Antibody Fv variants against an IclR family transcriptional regulator

The target, an IclR family transcriptional regulator from Burkholderiales: MAAEKTPSLPSHTKKTCELFRLLAGYDHVGLAPGEIAKALGVGAPWVSVNLPLLAELDFVERIPDTPRWRLGVTFIRIANTAFSANADAQGALQQRMRNMSTSF

The starting Fv, its heavy chain (HC) and light chain (LC) each numbered sequentially: VH: QVQLVQSGAEVKKPGASVKVSCKASGYTFTMYDMHWVRQAPGQGLEYMGWIDPEDGKTNYAQKFQGRVTMTRDTSISTVYMEVRRLRSDDTAVYYCATISPFDDVWGQGTLVTVSS VL: DIVMTQSPSSLSASVGDRVTITCRASQNIYDGVHWYQHEPGKAPKLLIYANKPYQGGVTSRFSGSGSGTDFTLTISTLQPEDFATYYCLQGYSPVWTFGGGTKVDIK

Predicted complex (target, then binder):
């Protein structure tokens, strides 16, 4: 009733963001579906439905030969893209600062 | 509230088989893999393998390949571990466990004695 | 299977001592090490999972460190209840492996 009038992050979206942070902490070992459900405070259907869908977008992946999940390659690609963009921006800023020091 | 209850102690002769059960309660059975660990008298903990109760998929330590079979019955939330062609050095306490960062729960252990 | 070589196999210490136990993996397992405490007649007790404190609760005097192939369990101030056998366990590969164990005895 009252919650619909107060803007807040939808529960599903919040849990998805929490999932990514959770998996990052266990990325090389992975987490079983029940461990994920426990940590996020969600039911079994949430995990069984949503993780395969996120896997279609490579945001999560099932570790080969195990029932456990980890972060997908999309996070690595996003991080590398942002890092490259930041390095380029840093270089451009440094050039501007050198140019400004030549006024007069 | 999470509990793992194992079947009782067994005495077997060399060459026989033993099947130990592990009944889970207090959590969604199919959502956690189940691990099996044993400890022989005076020895350390030895990892045997795991089963995923959801689909029955298993993975066994190399030492146990070909002699161990793990199965489950989801209708009664129970995992079974069978060791075939028993030898005297299979005498040990056998444990089922969740081994989880949030719920580390172990069964009470099942003593299997193999003697002539 | 990945081999976990644990040392020492035993040690003697007094209440209040700082104790360190090491474990070496036969290949890079990143942070995929767990540490267990085991007392005779009791179920093993998880202390460290994936090189971080067990989330179900563990006293702050236990900590795990290292990465890659070399790992250390540290007990900062040994208590009477800490005299037990400690095991590392790798959970990186599909099949897990225990170290040989370290028995901590009262001096």
């Amino acid at each position: 009733m009252a919650a619909e009038k107060t803007p807040s992050l939808p529960s599903h979206t919040k849990k998805t963001c929490e999932l990514f942070r959770l998996l990052a902490g266990y990325d090389h070992v992975g987490l079983a579906p029940g461990e994920i459900a426990k940590a996020l405070g969600v039911g079994a259907p949430w995990v069984s439905v949503n993780l395969p869908l996120l896997a279609e977008l490579d945001f999560v992946e099932r570790i080969p030969d195990t029932p456990r999940w980890r972060l997908g390659v999309t996070f690595i690609r996003i991080a590398n893209t942002a890092f490259s963009a930041n390095a380029d921006a840093q270089g451009a800023l440094q050039q501007r600062m050198r140019n400004m020091s030549t006024s007069f | 509230q999470v509990q793992l209850v194992q079947s009782g102690a067994e005495v077997k002769k060399p060459g026989a088989s033993v099947k130990v059960s592990c009944k889970a309660s207090g959590y969604t059975f199919t959502m956690y893999d189940m691990h099996w660990v044993r400890q022989a008298p005076g020895q350390g903990l030895e990892y045997m393998g795991w089963i995923d109760p959801e689909d029955g998929k298993t993975n066994y330590a190399q030492k146990f390949q070909g002699r161990v079979t793990m199965t489950r019955d989801t209708s009664i939330s129970t995992v079974y571990m069978e060791v075939r062609r028993l030898r005297s050095d299979d005498t040990a306490v056998y444990y089922c466990a969740t081994i989880s960062p949030f719920d580390d729960v172990w069964g009470q252990g099942t003593l299997v004695t193999v003697s002539s | 299977d990945i081999v976990m070589t644990q040392s020492p196999s035993s040690l003697s210490a007094s209440v209040g001592d700082r104790v360190t136990i090491t474990c070496r993996a036969s290949q890079n397992i990143y942070d995929g090490v767990h540490w267990y405490q085991h007392e005779p007649g009791k179920a093993p007790k998880l202390l460290i999972y994936a090189n971080k404190p067990y989330q179900g609760g563990v006293t702050s005097r236990f900590s795990g460190s290292g990465s890659g192939t070399d790992f250390t369990l540290t007990i900062s101030t040994l208590q009477p209840e800490d005299f037990a056998t400690y095991y590392c366990l790798q959970g990186y590969s599909p099949v897990w492996t225990f170290g040989g164990g370290t028995k901590v005895d009262i001096k």

All structures and binding effects here are computed, and are best read as informed guesses rather than measurements.

1. Is binding diminished by Y to V at position 30 of the LC? Prediction: Yes, greatly, so the starting design remains the reference. In CDR-L1, Y30 rests against target H28. With valine, the complex cannot be modelled reliably, so the contacts offer no explanation.

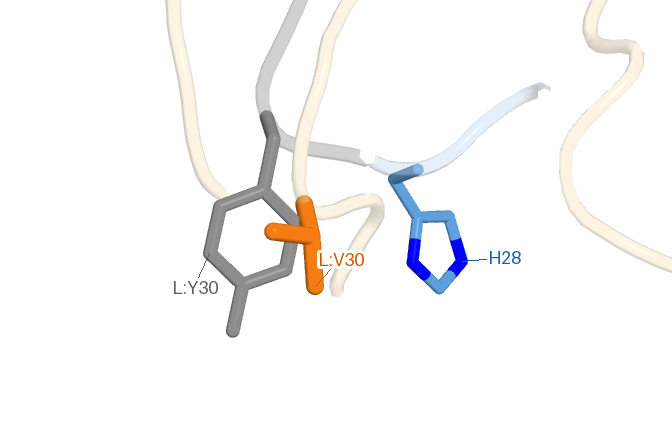
LC Y to V at position 30 beside target H28, with the old side chain gray, the new one orange and the target blue. These views use one predicted model apiece and draw its polar contacts as dashes; a bond that most other predictions lack is treated as absent in the text.

2. Suppose we introduce Y to V at position 32 of the HC: what happens to binding? Prediction: It increases, and this variant becomes the reference. The CDR-H1 tyrosine contacts target G34 and E35 and hydrogen-bonds to the G34 backbone. Valine keeps only the packing against G34, suggesting that a compact side chain is worth more here than that bond.

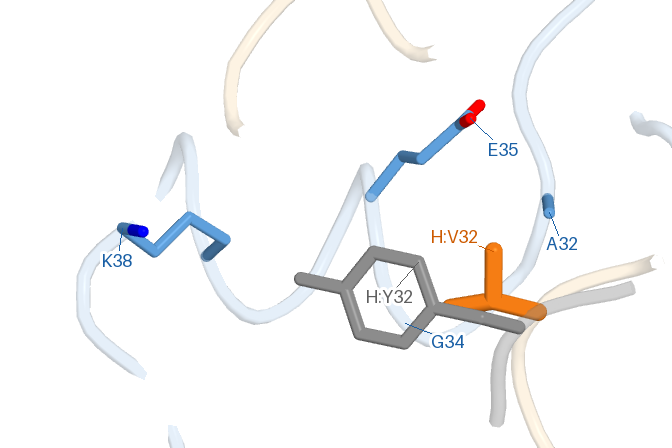
HC Y to V at position 32, with target A32, G34, E35 and K38.

3. How do HC D to E at position 33, HC E to K at position 54 and LC P to T at position 94 together alter the interaction? Prediction: It is enhanced, and all three enter the reference. In CDR-H1, E33 keeps the salt bridge to target R68 and now also packs against it, perhaps through its extra length. HC position 54 makes no lasting contact either way. LC T94 only grazes target D65, where proline met D65 and T66. HC W50 and N59 loosen from D65, and LC H34 from target V29. No single mutation can take the credit.

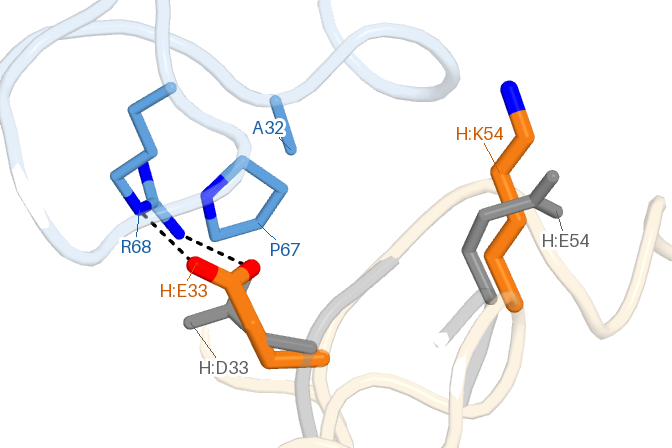
HC D to E at position 33 and E to K at position 54, with target A32, P67 and R68.

4. Is the variant with T to N at position 28 of the HC a stronger binder? Prediction: No, it binds about as well, and the reference stands. This CDR-H1 site is peripheral: threonine has no stable contact, and asparagine just brushes target A44.

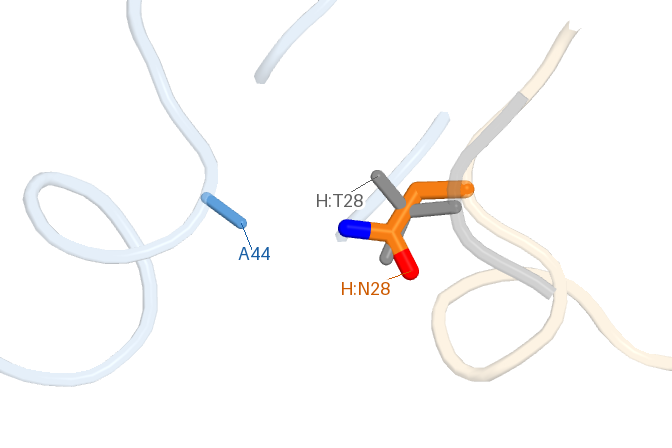
HC T to N at position 28, with target A44.

5. Should we expect Y to G at position 30 of the LC to leave binding intact, or change it? Prediction: Leave it about intact, and the reference keeps tyrosine. Glycine nearly abandons target H28, but neighbouring LC D31 gains a backbone hydrogen bond to it, which may compensate. The ring therefore seems dispensable. Valine's earlier loss might reflect its branching, though it was tried in a different background.

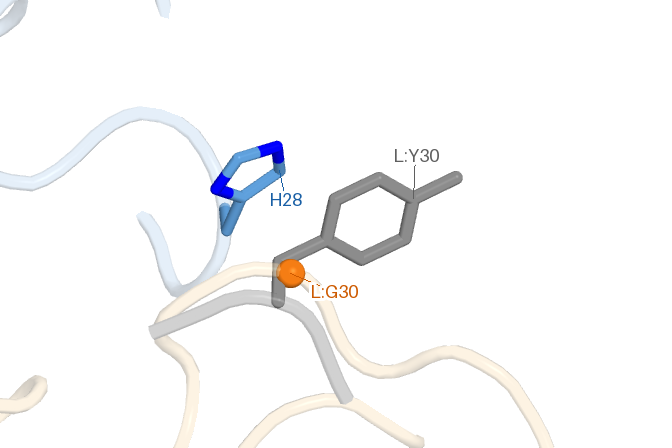
LC Y to G at position 30, with target H28.

6. Does V to I at position 32 of the HC give a stronger binder than the reference, or a weaker one? Prediction: Neither; it binds equivalently, and valine stays. Isoleucine trades contact with target G34 for A32 and E35. Both branched aliphatic residues appear to fit.

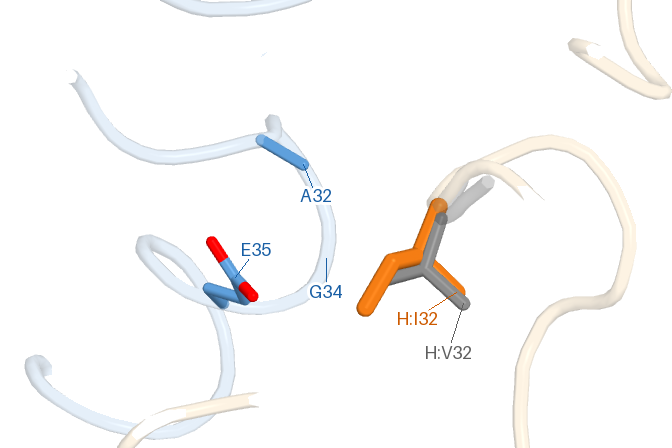
HC V to I at position 32, with target A32, G34 and E35.

7. Is binding diminished by D to E at position 103 of the HC? Prediction: No, it is about the same, and aspartate stays. Both acids form a salt bridge from CDR-H3 to target K38. Glutamate adds some packing there, but charge probably matters more than reach.

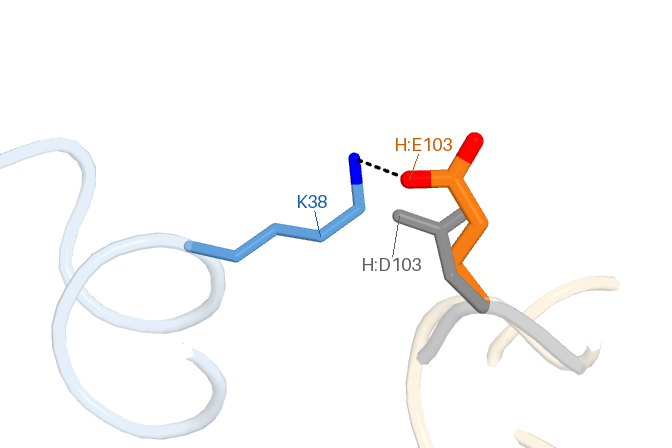
HC D to E at position 103, with target K38.

8. What happens to binding if we combine HC N to Y at position 59, LC K to L at position 52 and LC Q to R at position 55? Prediction: It decreases, and none is kept. HC Y59 lies more firmly against target D65, and LC R55 gains a hydrogen bond to target Y26. However, LC L52 lacks lysine's hydrogen bond to the target G25 backbone, and HC F102 leaves Y26. The lost bond is a plausible cause, but no mutation is isolated.

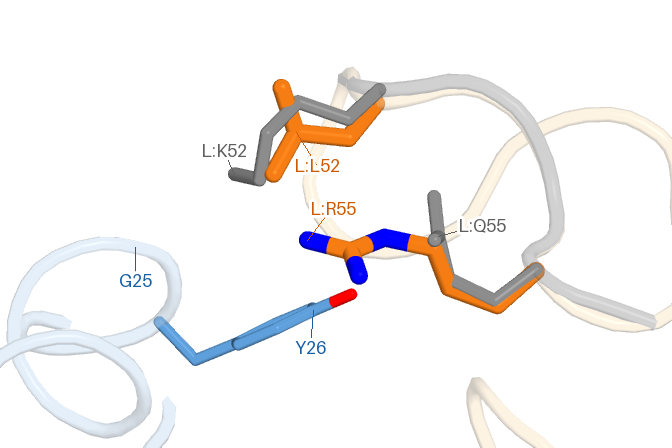
LC K to L at position 52 and Q to R at position 55, with target G25 and Y26.

9. How does P to F at position 101 of the HC alter the interaction? Prediction: It is sharply diminished, so proline stays. This CDR-H3 residue nestles against target Y26, L31 and E35. Phenylalanine also reaches L22 and A39 and makes a backbone hydrogen bond with E35, but HC S100 loses its own bond to E35. Proline's compact, rigid ring may matter more than added contact.

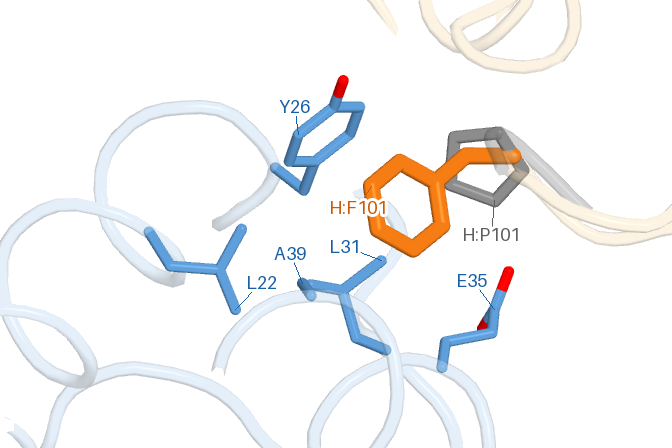
HC P to F at position 101, with target L22, Y26, L31, E35 and A39.

10. Is the variant with G to A at position 32 of the LC a stronger binder? Prediction: Yes, stronger, and it becomes the reference. Glycine only skims target V29, whereas alanine sits against target H28. LC D31 now hydrogen-bonds to H28, and LC H34 and Y49 close on V29. The added methyl probably fills a small gap and steadies CDR-L1.

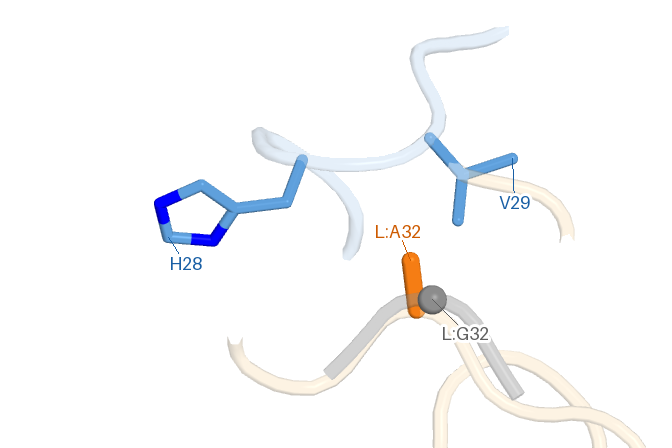
LC G to A at position 32, with target H28 and V29.

11. Should we expect HC M to F at position 31, HC N to E at position 59 and LC G to K at position 91 to leave binding intact? Prediction: No, they change it much for the worse, and all are dropped. In the reference, HC M31 lies against target P33, G34 and A44, with a backbone hydrogen bond to G34. HC N59 grazes target D65, and LC G91 grazes H28 and V29. The variant has no dependable modelled position, so crowding or charge repulsion remains conjecture.

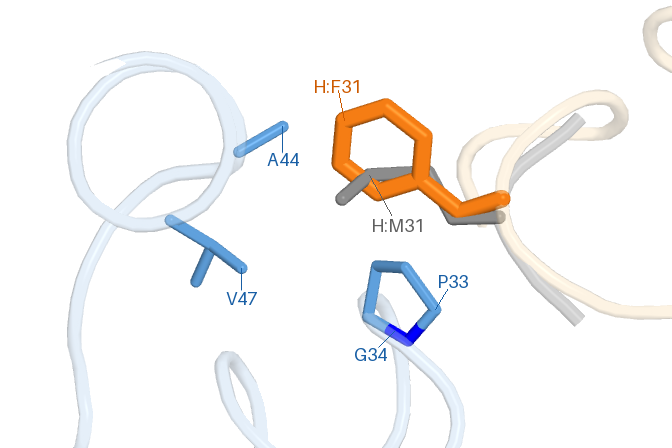
HC M to F at position 31, laid onto the reference pose, with target P33, G34, A44 and V47.

12. Does Y to W at position 49 of the LC make a stronger binder or a weaker one? Prediction: A weaker one, so tyrosine stays. Both rings at this framework site contact target Y26 and V29. With tryptophan, however, LC A50 loses contact with Y26 and LC K52 its packing on target G25, as though the larger ring pushes CDR-L2 away.

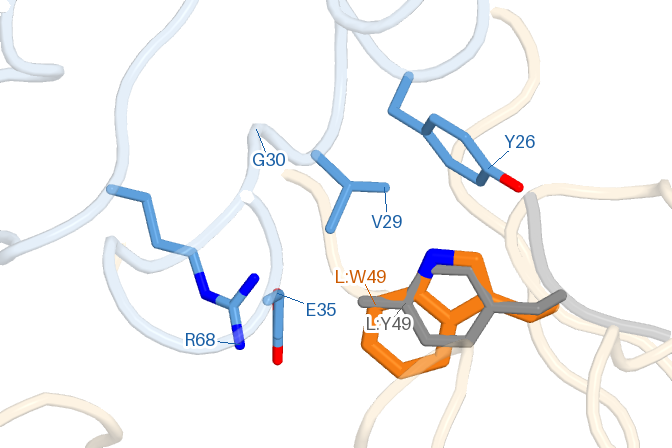
LC Y to W at position 49, with target Y26, V29, G30, E35 and R68.

13. Is binding diminished by A to D at position 32 of the LC? Prediction: Yes, severely, and alanine stays. Aspartate still meets target H28 and adds packing and a backbone hydrogen bond at V29. Yet LC D31 and Y92 lose H28, and LC H34 loses V29. The space that suits a methyl seems too tight or too sheltered for a carboxylate.

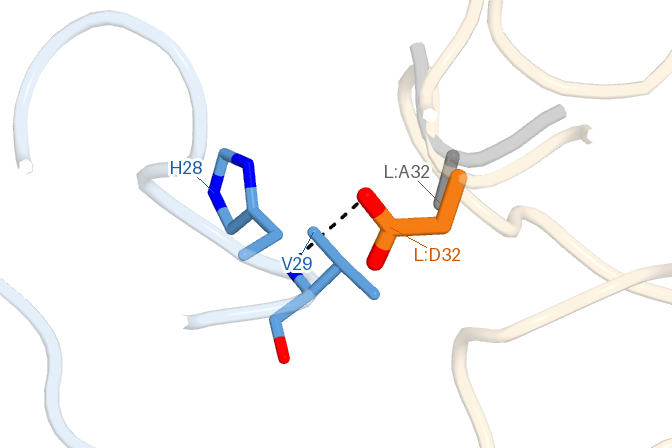
LC A to D at position 32, with target H28 and V29.

14. Suppose we introduce E to Y at position 33 of the HC: what happens to binding? Prediction: It decreases, so glutamate stays. Tyrosine keeps contact with target P67 and R68 and adds A32, but replaces the R68 salt bridge with a hydrogen bond. This suggests that the negative charge matters.

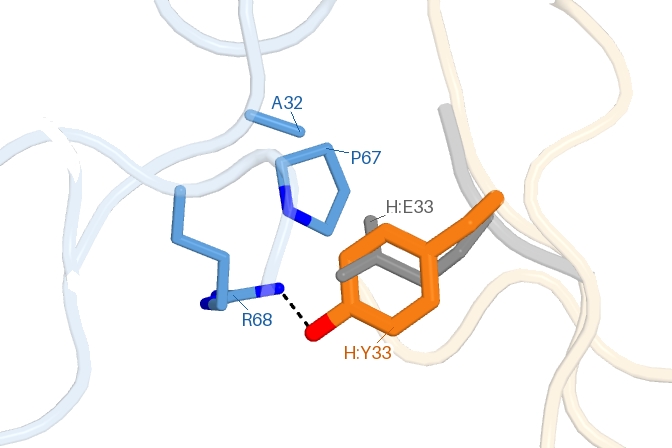
HC E to Y at position 33, with target A32, P67 and R68.

15. How does G to L at position 91 of the LC alter the interaction? Prediction: It is greatly diminished, and glycine stays. Leucine presses from CDR-L3 onto target V29, while LC D31 and A32 lose H28 and LC H34 loses V29. There appears to be little room here, which would also fit the earlier variant containing lysine.

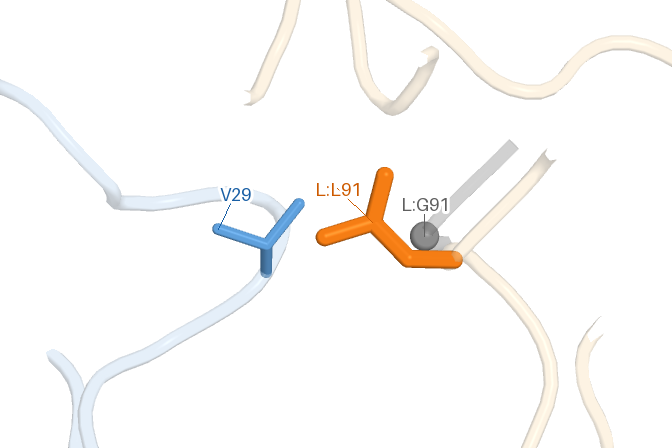
LC G to L at position 91, with target V29.

16. Is the variant with Y to I at position 49 of the LC a stronger binder? Prediction: No, it is far weaker, and tyrosine stays. Isoleucine holds neither target Y26 nor V29. Taken with tryptophan, this suggests that the site needs an aromatic ring of about tyrosine's size.

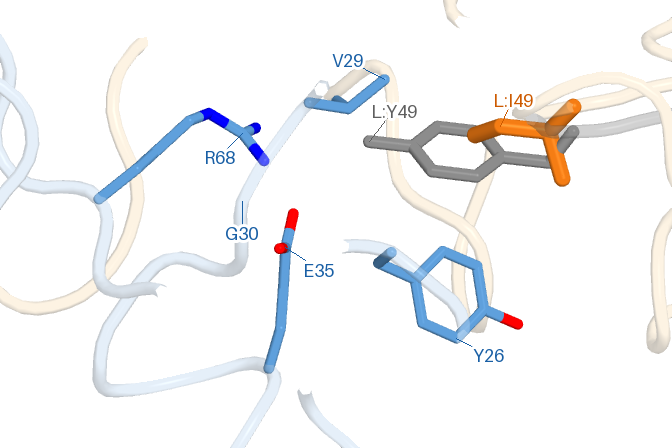
LC Y to I at position 49, with target Y26, V29, G30, E35 and R68.

17. Should we expect H to Y at position 35 of the HC to leave binding intact, or change it? Prediction: Change it, much for the worse, so histidine stays. Histidine only brushes target R68, whereas tyrosine hydrogen-bonds to it. Meanwhile LC D31 and A32 lose target H28, so the longer side chain may shift how the whole Fv sits.

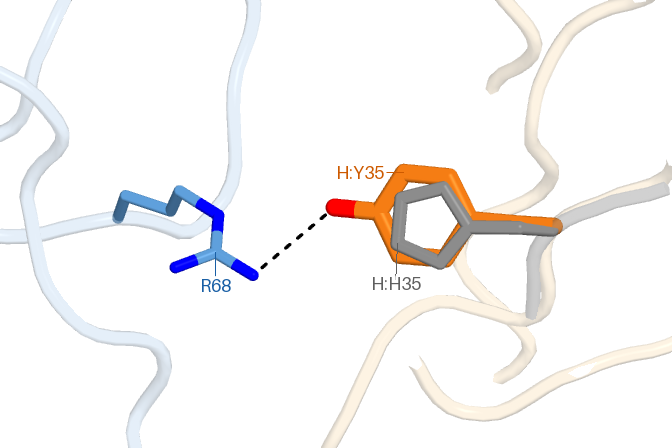
HC H to Y at position 35, with target R68.

The best design is variant 10. It carries HC Y to V at position 32, D to E at position 33 and E to K at position 54, with LC G to A at position 32 and P to T at position 94. It is predicted to bind far better than the start, with moderate confidence in the modelled interface.

Its sequence: VH: QVQLVQSGAEVKKPGASVKVSCKASGYTFTMVEMHWVRQAPGQGLEYMGWIDPKDGKTNYAQKFQGRVTMTRDTSISTVYMEVRRLRSDDTAVYYCATISPFDDVWGQGTLVTVSS VL: DIVMTQSPSSLSASVGDRVTITCRASQNIYDAVHWYQHEPGKAPKLLIYANKPYQGGVTSRFSGSGSGTDFTLTISTLQPEDFATYYCLQGYSTVWTFGGGTKVDIK

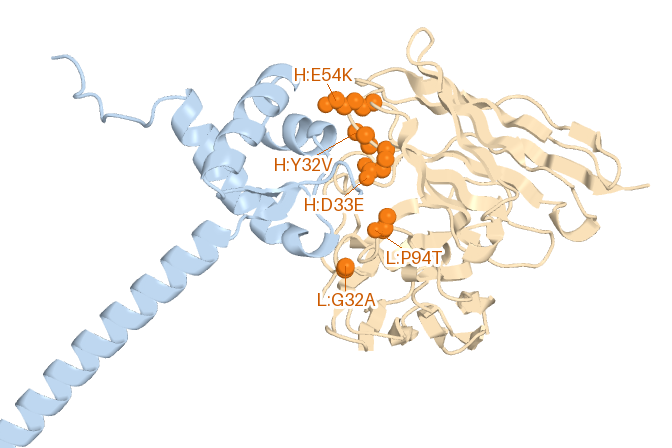
The final complex, with the target pale blue, the binder pale orange and the side chains that differ from the start as orange spheres.

So what does this target want? The predictions favor acids at HC 33 and 103, facing target R68 and K38, and valine or isoleucine at HC 32, beside the target's A32 to E35 stretch. They favor proline at HC 101 and tyrosine at LC 49, both against target Y26. Near target H28 and V29, they favor alanine at LC 32 and glycine at LC 91. HC M31, S100 and F102 and LC D31 and K52 also carry the modelled interface, though none was varied alone.

The predictions argue against bulk at HC 35, HC 101 and LC 91, aspartate at LC 32, valine at LC 30, tyrosine at HC 33, and tryptophan or isoleucine at LC 49. Above all, a new contact seldom pays here when it displaces existing ones, especially around target H28 and V29.